The binder covers a helical, largely hydrophobic surface of its target, a transcription regulator PadR N-terminal domain-containing protein. Aromatic and aliphatic side chains make up much of this surface, with charged ones among them. The binder is a 64-residue minibinder that lays two helices against it.

Target sequence: MRGLLSFSILWLLLKKDMYGQELADELGRMRGTKPTPGTLYPALGELESSGQVEWIRKGRKKVYRLTEEGRRGALEACRYFCSAYGDIFREFTEAPKDEIEAQT

Starting binder sequence: MSPEEREILDIPRYYAPYADRFEGRIDAIARTATSPEDKAFVATGREMLSAFYFLHDLFERIAQ

A model of the two together, with the target as the first chain:
Amino acid sequence: MRGLLSFSILWLLLKKDMYGQELADELGRMRGTKPTPGTLYPALGELESSGQVEWIRKGRKKVYRLTEEGRRGALEACRYFCSAYGDIFREFTEAPKDEIEAQT
Amino acid sequence: MSPEEREILDIPRYYAPYADRFEGRIDAIARTATSPEDKAFVATGREMLSAFYFLHDLFERIAQ
Repeated sequence: MRGLLSFSILWLLLKKDMYGQELADELGRMRGTKPTPGTLYPALGELESSGQVEWIRKGRKKVYRLTEEGRRGALEACRYFCSAYGDIFREFTEAPKDEIEAQT
Repeated sequence: MSPEEREILDIPRYYAPYADRFEGRIDAIARTATSPEDKAFVATGREMLSAFYFLHDLFERIAQ
């Protein structure tokens, strides 16, 4: 559960830098319920301490962004999830491999 | 962007036709689903599709 929140944060920050409240709003759209501050900010802290996320001050608020390591990690996580779901879709539908290979 | 990153960004495009077919199959099941098991399967499939399409759209924006 907490791991999915961390990956979701990284994925949203691939799109753009965000305030904490903006992240909460986008996570609510993505996951159906907003994380509480008691859930969101510890996850941001873990990502910061691991070198994946940083913040800069803009006015009175922190704007969170990915570090270079965080960008790389976010892309690798996206590869994992896209392939995992994509393989399920492919196997369920039994699409011919030859058609897909010809497209590439 | 590195060649490695570009390869990662192309993965959703490779799987998109399968996702489209899977969605059609889920929608067909949904039209006749009456059991809790079928309804749960449909709900799960739609959550997986939603996650995949979110990543596909994100990657298309990054690739531009």

At the start, the binder's first helix runs along the target from L75 to T93, while its second spans the target's W11, M30, Y85 and F89. Every structure here is a model, so read each effect on binding as a prediction. Each step swaps one or two binder residues in the baseline, the best design up to that point.

What does Y15->Q, in the first helix, do to the starting design? Computed binding goes down sharply. The binder's tyrosine lies against the target's C82, S83, G86 and D87 and hydrogen-bonds to D87. The glutamine variant cannot be placed reliably, so its contacts are unknown, but losing a broad ring over these small residues is a plausible cause.

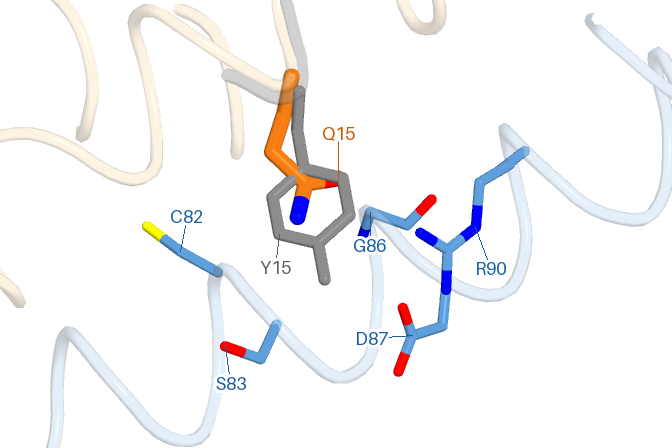
Y15->Q laid onto the earlier pose near the target's C82, G86 and D87, with the old side chain gray, the new one orange and target residues blue. Each close-up shows one of several predicted models, with close polar atoms joined by dashes; only those that persist from model to model count as bonds in the text.

How does the pair Y18->L and A51->D fare? It comes out ahead in the prediction and becomes the baseline. In the first helix, L18 keeps tyrosine's contact with the target's R90 but not with F89. In the second, D51 touches the target's Y85 as alanine did and adds a hydrogen bond to it. That bond may help, although the binder's Y14 and Y15 each lose one, and neither swap can be credited alone.

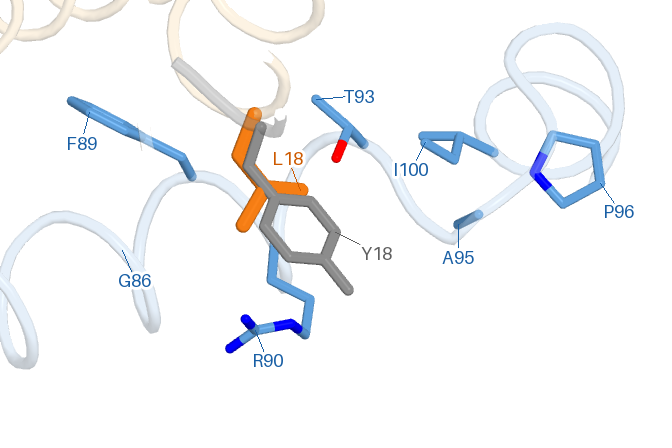
Y18->L beside the target's G86, F89 and R90.

What follows from P12->M together with F22->N? The result is a much poorer predicted binder, with no trustworthy pose. In the baseline, these first-helix residues meet the target separately, P12 at C82 and F22 at F89, F92 and T93. A small polar asparagine seems ill-suited to that aromatic patch, but the methionine could also be responsible.

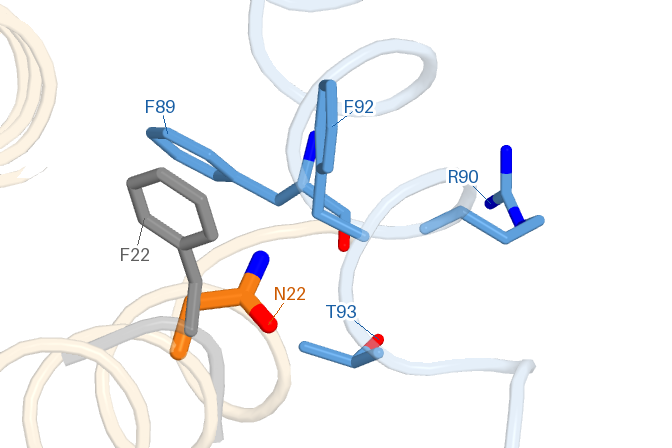
F22->N laid onto the earlier pose near the target's F89, F92 and T93.

What happens when R61->E reverses a charge in the second helix? Computed binding goes up greatly, and the swap is carried forward. Arginine touches the target's M30 and makes a backbone hydrogen bond with its K15. Glutamate instead packs against K15 and forms a salt bridge with it. Pairing opposite charges probably outweighs the nearness of the target's negative E26. Elsewhere, the binder's L18 now reaches the target's G86 and F89.

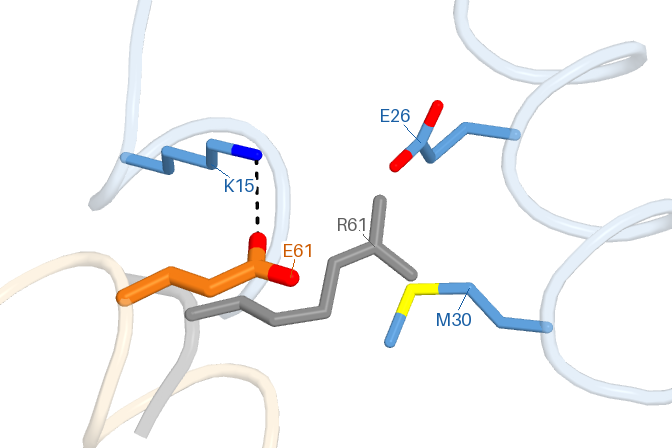
R61->E with the target's K15, E26 and M30.

How do F22->L and F52->H perform together? They come out far behind in the prediction. Both phenylalanines, one from each helix, rest on the target's F89, and F22 also covers F92 and T93. Leucine is smaller and histidine more polar, so either could weaken this cluster, but the modeled pose is too uncertain to tell.

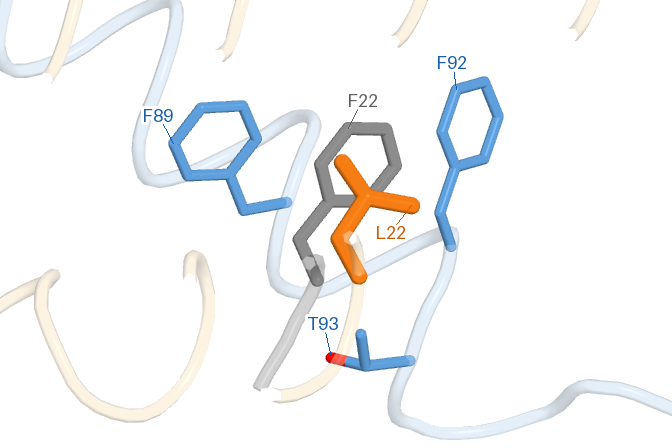
F22->L with the target's F89, F92 and T93.

What is the effect of F54->E in the second helix? It is predicted to be severely damaging. The binder's phenylalanine sits among the target's S8, W11, M30 and R31, whereas glutamate only grazes M30. Even with a positive arginine nearby, a carboxylate appears to be no substitute for the ring's nonpolar surface.

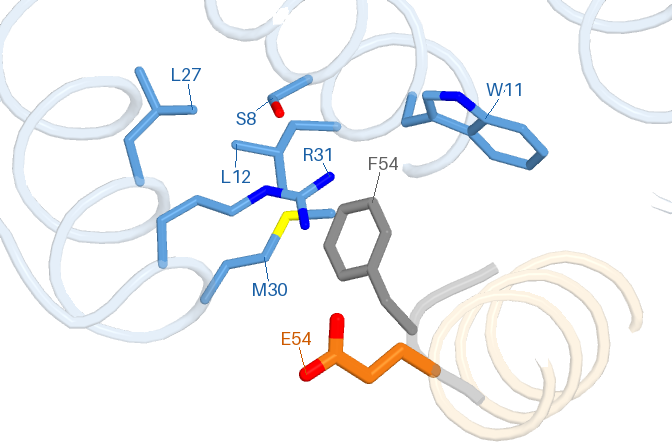
F54->E near the target's S8, W11, M30 and R31.

Where does F59->Q, further along that helix, leave the design? Computed binding drops steeply. The phenylalanine nestles against the target's W11, L14 and C78, while glutamine holds no lasting contact. These nonpolar neighbors offer an amide little, which likely explains the loss.

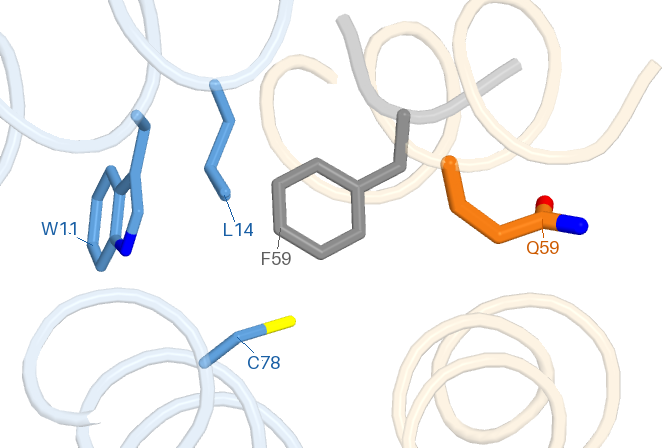
F59->Q facing the target's W11, L14 and C78.

What does F54->W bring? The variant is a better predicted binder and becomes the baseline. Tryptophan retains the contacts with the target's S8, W11 and M30, and trades R31 for L12. The larger ring probably fills this hydrophobic site more fully, enough to offset the loss of a hydrogen bond between the binder's S50 and the target's R31.

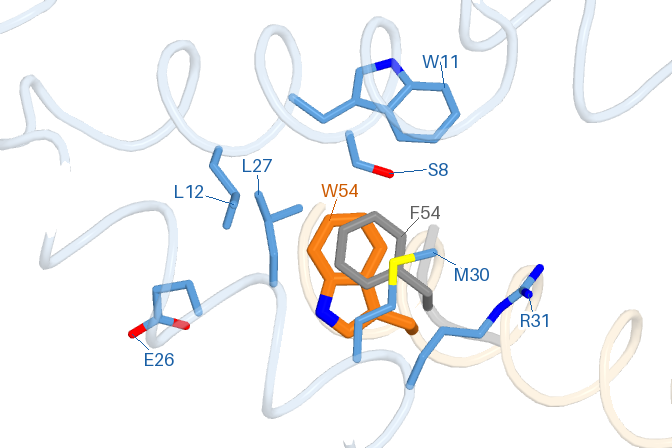
F54->W among the target's S8, W11, L12 and M30.

How does F59->V compare with the baseline? It falls far behind in the prediction. Of phenylalanine's target partners, W11, L14 and C78, valine just brushes C78. Together with the glutamine result, this suggests that the position needs reach and bulk as well as hydrophobicity.

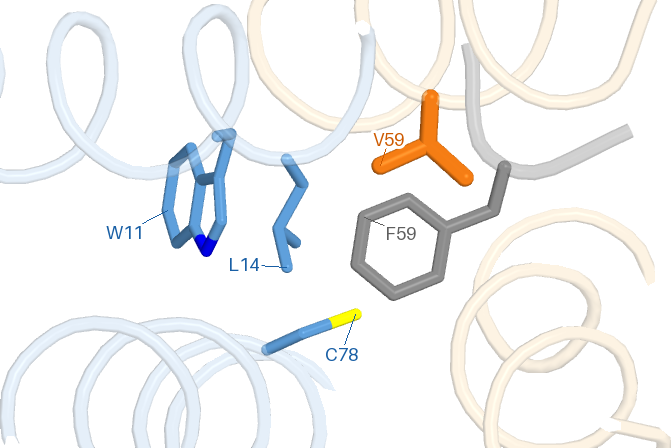
F59->V facing the target's W11, L14 and C78.

What comes of L55->M in the second helix? This is a much poorer predicted binder. Methionine keeps leucine's contacts with the target's W11 and F81 and even adds Y85, so the local contacts do not explain the result. A subtle shift in fit is possible, since the binder's P12 loses the target's C78 and its F59 loses L14.

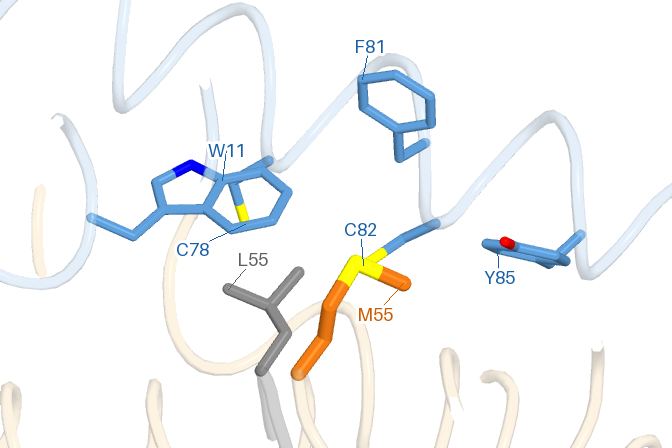
L55->M near the target's W11, F81 and Y85.

And L58->T, one turn away? Computed binding goes down a long way. The binder's leucine lies across the target's W11, L12 and K15, but threonine scarcely reaches W11. The shorter, more polar side chain presumably leaves this patch uncovered.

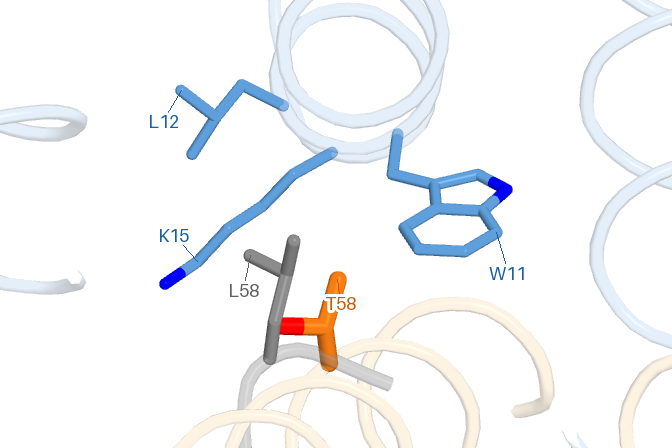
L58->T near the target's W11, L12 and K15.

What does R21->K do in the first helix? It is predicted to be tolerated, with essentially no change, and the baseline keeps arginine. Both residues rest against the target's T93, which suggests that either long, positive side chain serves.

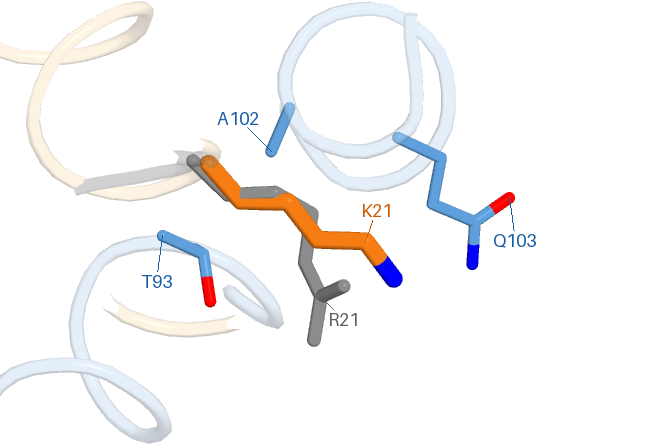
R21->K beside the target's T93.

How does the design respond to Y15->W with D51->M? The pair is predicted to be highly damaging. Tryptophan touches the target's C82 and G86, just as tyrosine does. By now the binder's D51 packs against the target's L4, M30 and F81, forms a salt bridge with R31 and hydrogen-bonds to Y85. Methionine keeps the packing and adds W11 but forfeits both polar links. That is a likely cost, though the tryptophan may share the blame.

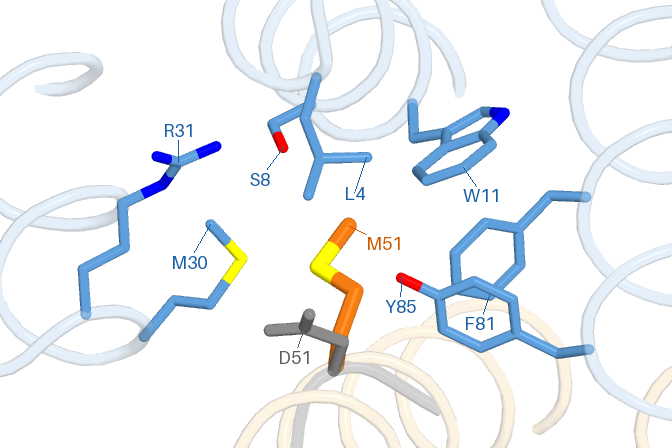
D51->M among the target's L4, M30, R31, F81 and Y85.

What happens with W54->T? The variant comes out far behind in the prediction. Tryptophan spans the target's S8, W11, L12 and M30, while threonine meets only M30. Like the glutamate tried here, it points to a need for a large ring.

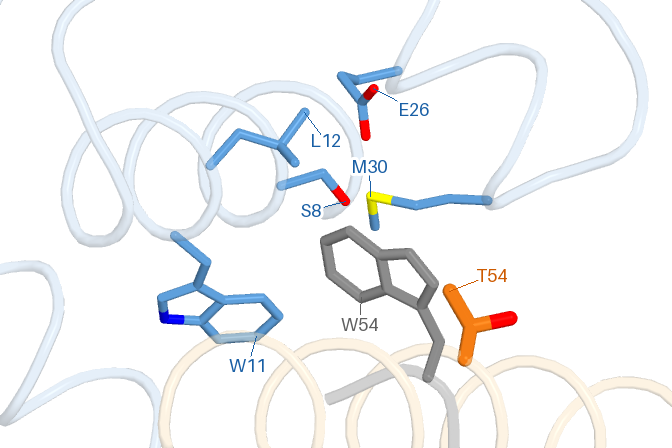
W54->T near the target's S8, W11, L12 and M30.

What is the result of Y15->E plus E61->V? Computed binding falls heavily. The binder's E15 keeps the target's G86 but lets go of C82, and V61 touches the target's K15 without being able to form the salt bridge. Both losses could matter, and this step cannot separate them.

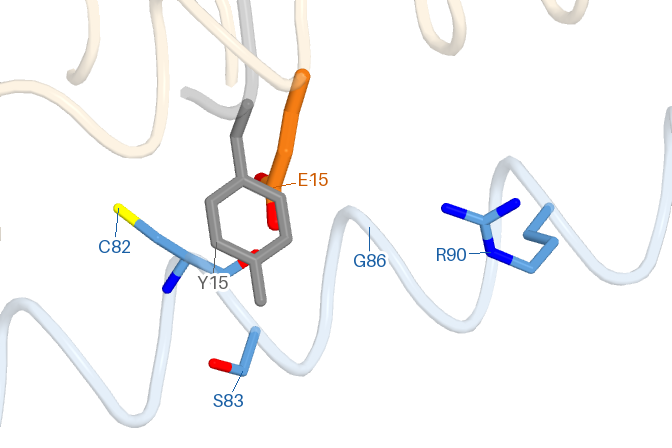
Y15->E beside the target's C82 and G86.

What does Y15->Q do on the present baseline? It again gives a much poorer predicted binder. This time there is a pose to read: glutamine touches the target's C82 and hydrogen-bonds to its backbone, but leaves G86. The binder's P12, M48 and D51 also each lose a contact. The new bond apparently cannot replace the tyrosine ring's packing.

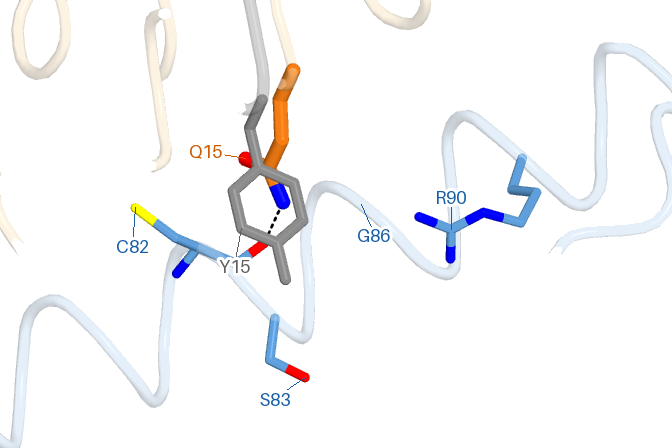
Y15->Q beside the target's C82, S83 and G86.

The best design overall carries Y18->L, A51->D, R61->E and F54->W. It is a far better predicted binder than the starting design, and its interface is modeled with confidence.

Final binder sequence: MSPEEREILDIPRYYAPLADRFEGRIDAIARTATSPEDKAFVATGREMLSDFYWLHDLFEEIAQ

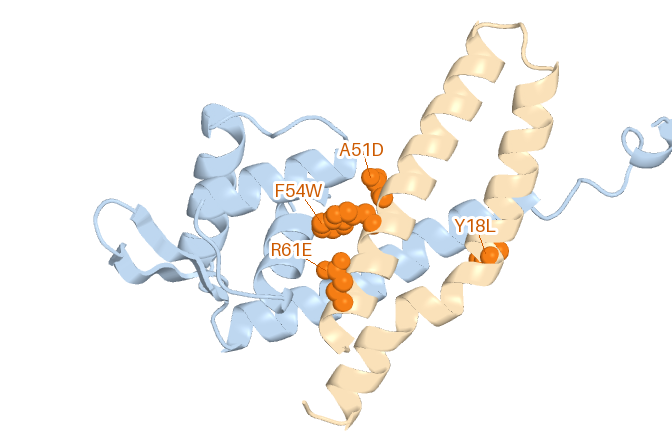
The whole final complex, with the target pale blue, the binder pale orange and the side chains that differ from the start as orange spheres.

For this target, the predictions favor large hydrophobic side chains around its W11: tryptophan at binder position 54, leucine at 55 and 58, and phenylalanine at 59. They also favor tyrosine at 15, over the target's C82 and G86. The binder's F22 and F52 are worth keeping against the target's F89, though they were changed only in paired swaps. Position 21 accepts arginine or lysine.

Negative charge is favored where it has a well-placed partner, most clearly with glutamate at binder position 61 facing the target's K15. Aspartate at 51, facing the target's R31 and Y85, also looks useful, although it arrived together with leucine at 18. The predictions argue against smaller or polar side chains at 54, 58 and 59, glutamine at 15, and even the seemingly conservative methionine at 55.